# Mutating an antibody against a DUF977 family protein

The target is a DUF977 family protein from Enterobacteriaceae.

Target sequence: MEQSLKKRILKYIRIMQPVKLSTLLSDLNIDRESYYAATLFLRQERKIIQAGRFGIFAGDEAYMEWRAKHGRQINNNVP

Starting antibody Fv, with each chain numbered sequentially: VH: QVQLQESGPGLVKPSETLSLTCTVSGGSISRPVWSWIRQPPGKGLEWIGYINQSGVTNYNPSLKSRVTISVDTSKKQFSLKLSSVTAADTAVYYCARLPVSRDPFAPDIWGQGTMVTVSS VL: QSALTQPASVSGSPGQSITISCTGTSSDVGDLDDVSWYQQHPGKAPKFMIYDASKRASGVSNRFSGSKSGNTASLTISGLQAEDEADYYCSSDGASSGWAFGGGTKLTVL

All structures and binding effects here are computed, not measured.

## Trial 1

Problem: Heavy N52 hydrogen-bonds to the backbone of target I15 and Q17. What does heavy N52D do?

Solution: It is expected to hurt badly, and the variant cannot be placed reliably on the target. Aspartate probably fails because its side chain cannot donate hydrogen bonds to backbone carbonyls.

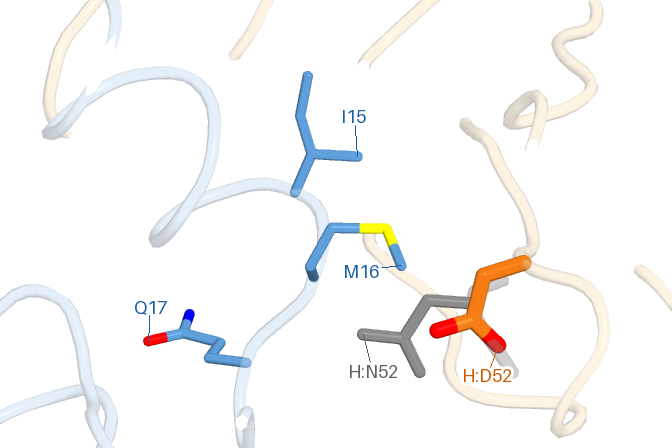
Heavy N52D (old side chain gray, new orange) with target I15, M16 and Q17 (blue). These views use one predicted model apiece and draw its polar contacts as dashes; a bond that most other predictions lack is treated as absent in the text.

## Trial 2

Problem: Heavy V33 contacts target I15, heavy F105 lies against target K11, Y12 and L28, and light A95 grazes target R14. What follows from heavy V33L + heavy F105D + light A95Y?

Solution: The predicted effect is strongly negative. Heavy L33 keeps its contact, heavy D105 retains only target K11, and light Y95 reaches target K6, K7, L10 and R14 in a shifted pose. Added bulk or lost hydrophobic contact could be responsible.

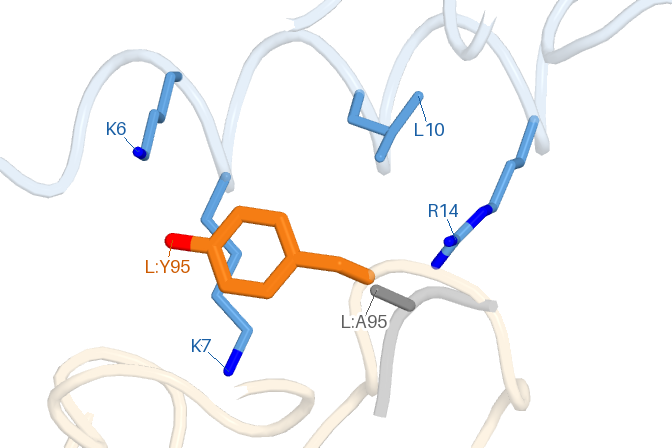
Light A95Y with target K6, K7, L10 and R14, the old binder overlaid on the new pose.

## Trial 3

Problem: Heavy N52Q lengthens the amide side chain that meets the backbone of target I15 and Q17. How does it fare?

Solution: A much weaker binder is expected. Glutamine keeps both bonds and adds one to target M16, so the contacts do not explain this. The extra length may introduce strain.

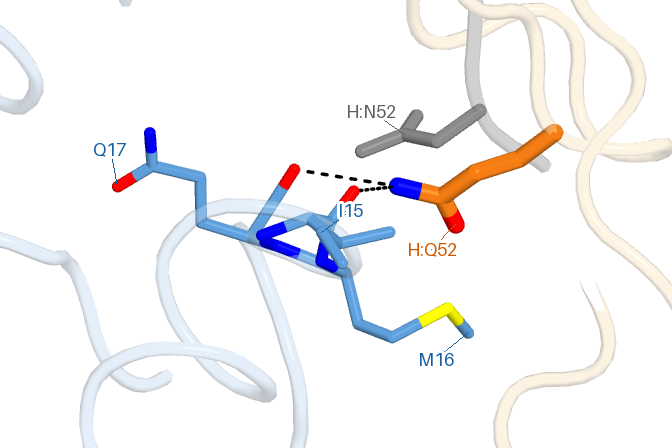
Heavy N52Q with target I15, M16 and Q17.

## Trial 4

Problem: Heavy S101 brushes target D27. What does heavy S101E do?

Solution: The predicted effect is neutral, and serine stays. Glutamate also only skims target D27, perhaps too loosely for repulsion to matter.

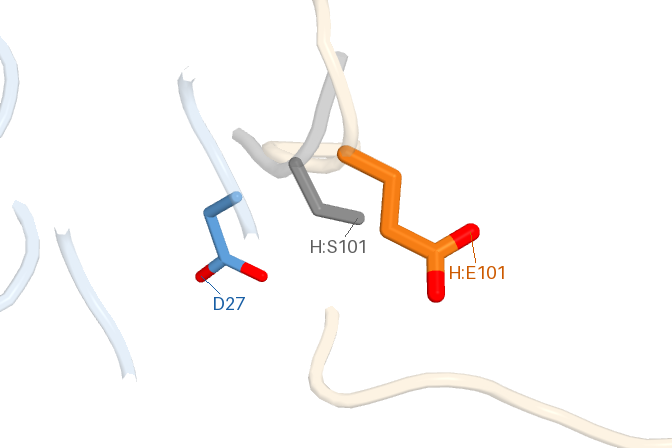
Heavy S101E with target D27.

## Trial 5

Problem: Heavy R31 contacts target T23 and pairs with target D27, heavy N52 bonds to the target backbone, and heavy L98 meets target I15. What about heavy R31N + heavy N52M + heavy L98A?

Solution: These mutations are expected to hurt greatly. No reliable pose emerges, plausibly because a salt bridge, hydrogen bonds and hydrophobic bulk are removed together.

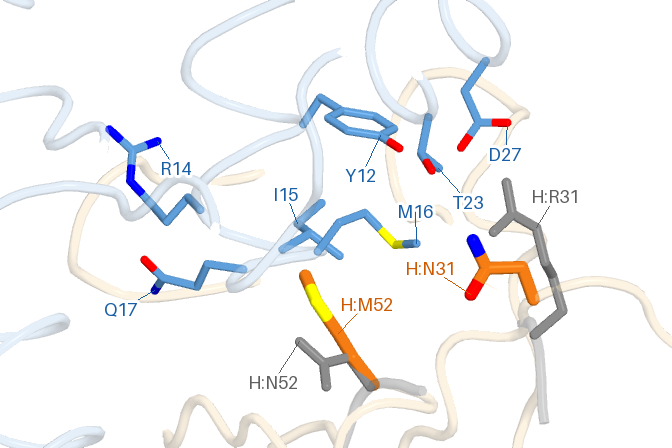
Heavy N52M + heavy R31N, overlaid on the earlier pose, with target I15, Q17, T23 and D27.

## Trial 6

Problem: Heavy V56 grazes target Q17, P18 and W66, while heavy P104 and light G30 lack lasting contacts. What comes of heavy V56R + heavy P104I + light G30K?

Solution: The predicted effect is positive, and this becomes the working design. Heavy R56 rests against target Q17 and forms a salt bridge with target E65, while the other two stay out of contact. Heavy N52 gains target M16, and heavy V100 gains target Y12. The loops may settle better overall, but no single mutation can be credited.

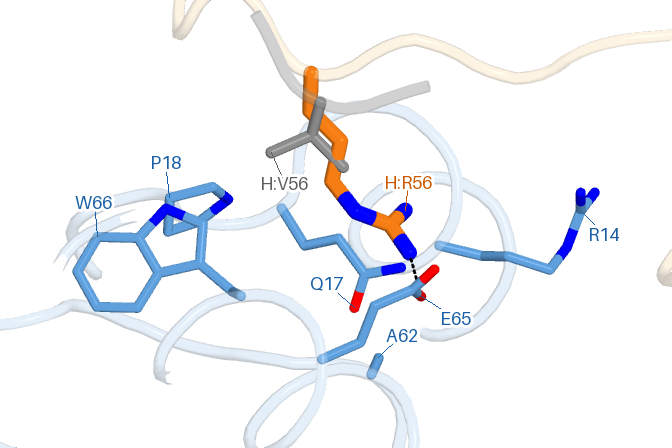
Heavy V56R with target Q17, P18, E65 and W66.

## Trial 7

Problem: Heavy D103 skims target R8, heavy F105 contacts target K11, Y12 and L28, and light D33 pairs with target K7. How does heavy D103V + heavy F105M + light D33L compare?

Solution: Predicted binding is about the same, so none is kept. Heavy V103 stays marginal, heavy M105 meets target R8, K11 and Y12, and light L33 touches target K7 without a salt bridge. Gains and losses may cancel.

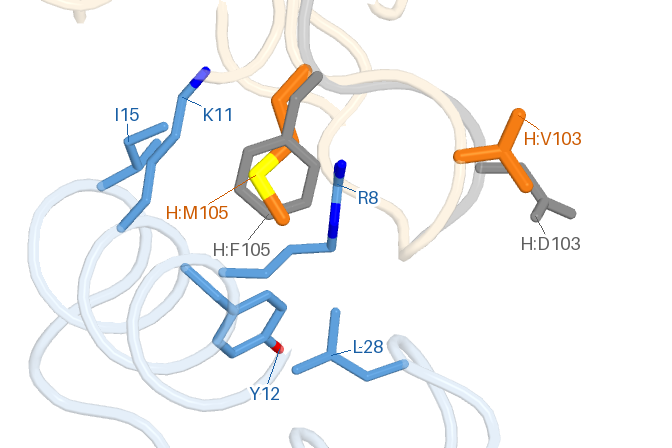
Heavy F105M + heavy D103V with target R8, K11, Y12 and L28.

## Trial 8

Problem: Heavy N58 lacks lasting contacts, heavy S101 grazes target R8, D27 and L28, and light D93 touches target K11 and pairs with target R14. What does heavy N58D + heavy S101R + light D93F do?

Solution: It is expected neither to help nor to hurt, and is set aside. Both new heavy residues make only glancing contact. Light F93 lies against target K11, R14 and I15, possibly offsetting the lost salt bridge.

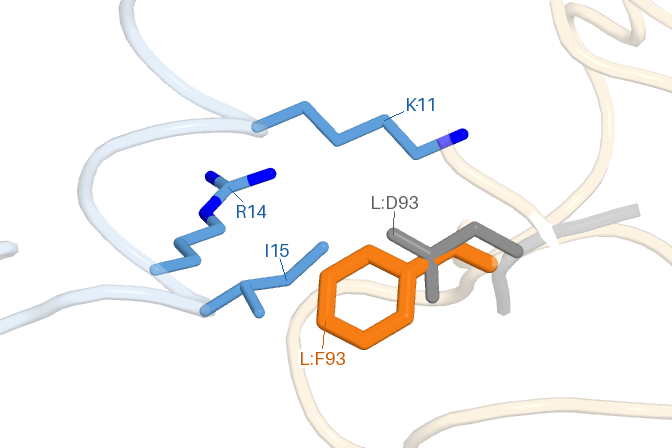
Light D93F with target K11, R14 and I15.

## Trial 9

Problem: Heavy F105 sits against target K11, Y12 and L28. What happens with heavy F105I?

Solution: The variant is expected to be a stronger binder and becomes the working design. Isoleucine contacts target R8 instead. The backbone of heavy S101 now bonds to target R8, and heavy R102 bonds to the backbone of target N29. A compact, branched hydrophobic residue may let CDR-H3 sit more closely.

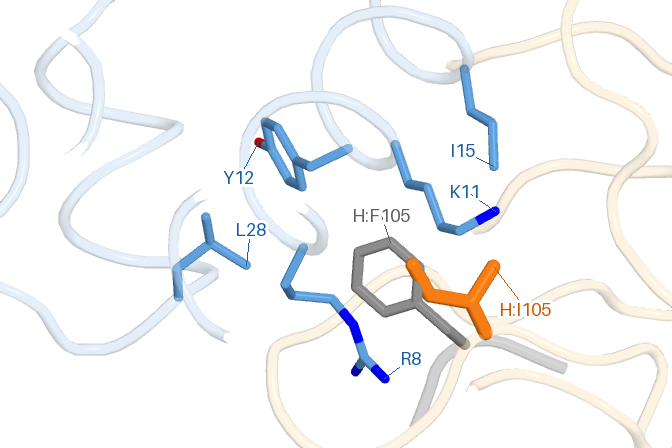
Heavy F105I with target R8, K11, Y12 and L28.

## Trial 10

Problem: Heavy N52 and Q53 bond to the backbone around target M16, heavy R56 pairs with target E65, and light D93 with target R14. What about heavy N52M + heavy Q53M + heavy R56W + light D93F?

Solution: This is expected to be a far weaker binder. Heavy M52 touches target M16, heavy M53 disengages, heavy W56 meets target P18, W66 and H70, and light F93 meets target R14 and I15. The new packing apparently cannot replace the lost polar bonds.

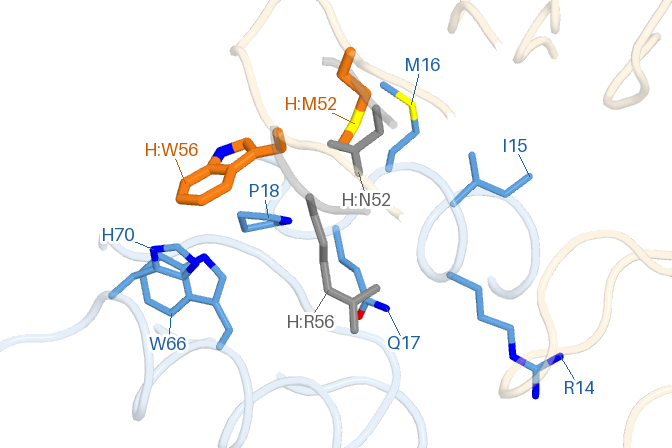
Heavy R56W + heavy N52M with target M16, P18, W66 and H70.

## Trial 11

Problem: Light S97 makes no sustained contact. What does light S97A change?

Solution: Essentially no effect is predicted, and the working design stands. Alanine does not engage the target either, which likely explains it.

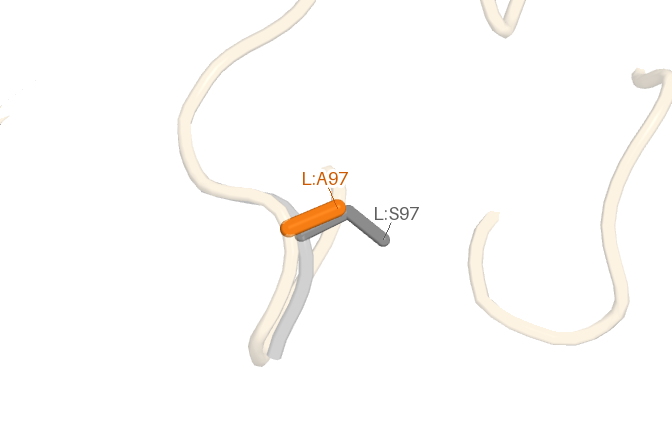
Light S97A, with no target residue near enough to draw.

## Trial 12

Problem: Heavy Q53 bonds to the backbone of target M16, heavy S54 touches target P18, light D93 pairs with target R14, and light S97 is unengaged. How does heavy Q53P + heavy S54A + light D93T + light S97A fare?

Solution: The set is expected to help and joins the working design. Heavy P53 and A54 rest on target M16 and P18, respectively. Light T93 loses the salt bridge, but light A97 reaches target R14 and light W99 gains target I15. Small nonpolar residues may suit this patch, and proline may stiffen CDR-H2, though neither idea is tested separately.

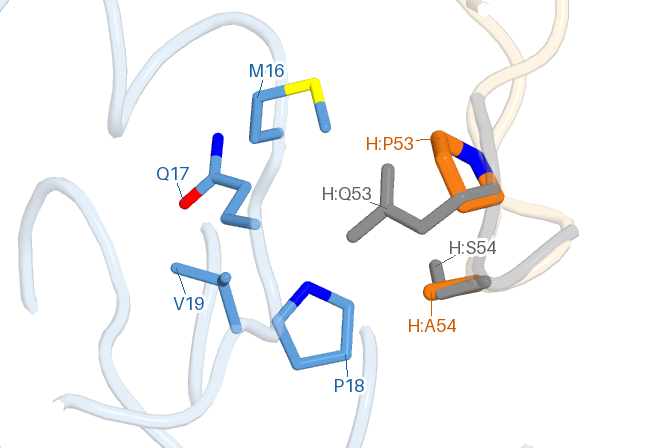
Heavy Q53P + heavy S54A with target M16, Q17 and P18.

## Trial 13

Problem: Heavy R56 contacts target Q17 and pairs with target E65. What does heavy R56S do?

Solution: The predicted effect is neutral, and arginine stays. Serine merely brushes target Q17 and P18, suggesting that the salt bridge contributes little here.

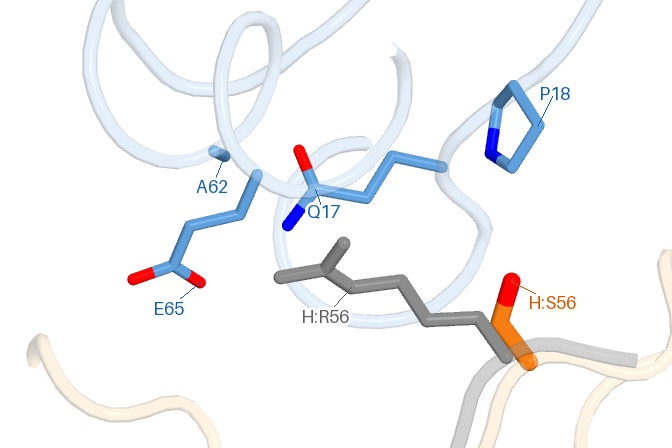
Heavy R56S with target Q17, P18 and E65.

## Trial 14

Problem: Heavy R31 pairs with target D27, heavy Y50 contacts target I15, heavy D103 grazes target R8, and light D31 pairs with target K7 and K11. What follows from heavy R31N + heavy Y50V + heavy D103T + light D31T?

Solution: A large negative effect is predicted. The antibody adopts another pose, and of the four only heavy V50 keeps contact. Lost salt bridges on both chains are a plausible cause.

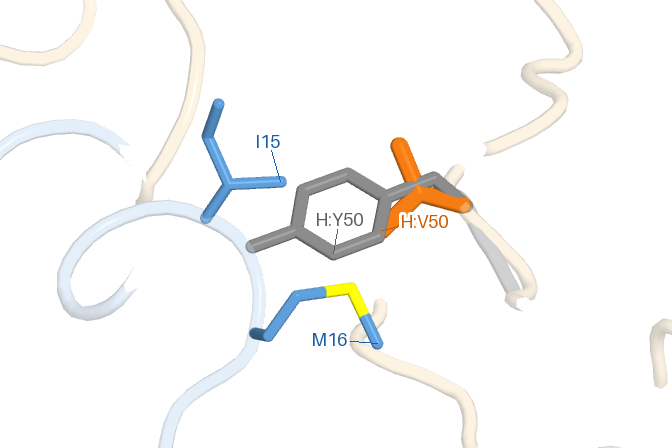
Heavy Y50V with target I15 and M16, the old binder overlaid on the new pose.

## Trial 15

Problem: Heavy P53 touches target M16, heavy D103 skims target R8, and light W99 lies against target I15. What about heavy P53K + heavy D103L + light W99F?

Solution: The combination is expected to hurt severely. Heavy L103 meets target R8 and L28, but heavy K53 and light F99 lose contact, and heavy S101 and R102 lose their backbone bonds to target R8. These losses probably outweigh the gain.

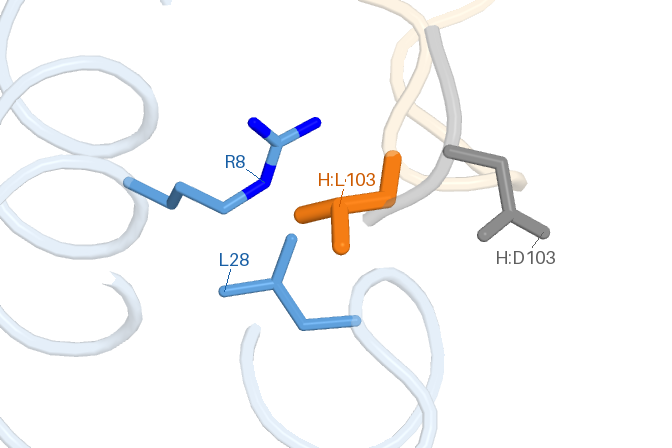
Heavy D103L with target R8 and L28.

## What this target wants

The best design comes from trial 12 and is expected to be a much stronger binder than the start. It carries heavy Q53P + S54A + V56R + P104I + F105I and light G30K + D93T + S97A.

Final sequence: VH: QVQLQESGPGLVKPSETLSLTCTVSGGSISRPVWSWIRQPPGKGLEWIGYINPAGRTNYNPSLKSRVTISVDTSKKQFSLKLSSVTAADTAVYYCARLPVSRDIIAPDIWGQGTMVTVSS VL: QSALTQPASVSGSPGQSITISCTGTSSDVKDLDDVSWYQQHPGKAPKFMIYDASKRASGVSNRFSGSKSGNTASLTISGLQAEDEADYYCSSTGASAGWAFGGGTKLTVL

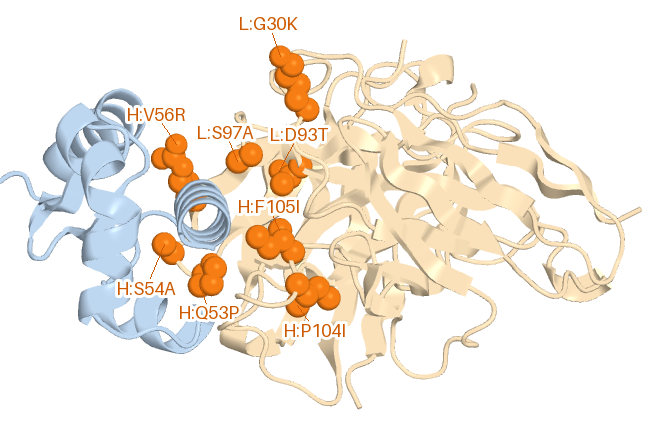
The final complex, with the target pale blue, the binder pale orange and mutated side chains as orange spheres.

The predictions favor asparagine at heavy 52, bonded to the backbone of target I15, M16 and Q17. Around it they favor nonpolar contact: aromatic heavy Y50 and light W99 on target I15, and compact heavy P53, A54 and V100 around target M16 and P18. Isoleucine is preferred to phenylalanine at heavy 105, with the CDR-H3 backbone meeting target R8.

Complementary charges complete the modelled interface: light D31, D34 and D52 face target K7, K11 and R8, and heavy R31 faces target D27. The salt bridges from heavy 56 and light 93 appear dispensable. Above all, the predictions argue against replacing heavy N52, even conservatively. On the evidence of combined mutations only, they also discourage removing the charges at heavy 31 and light 31, or giving up the packing at heavy 53 and light 99.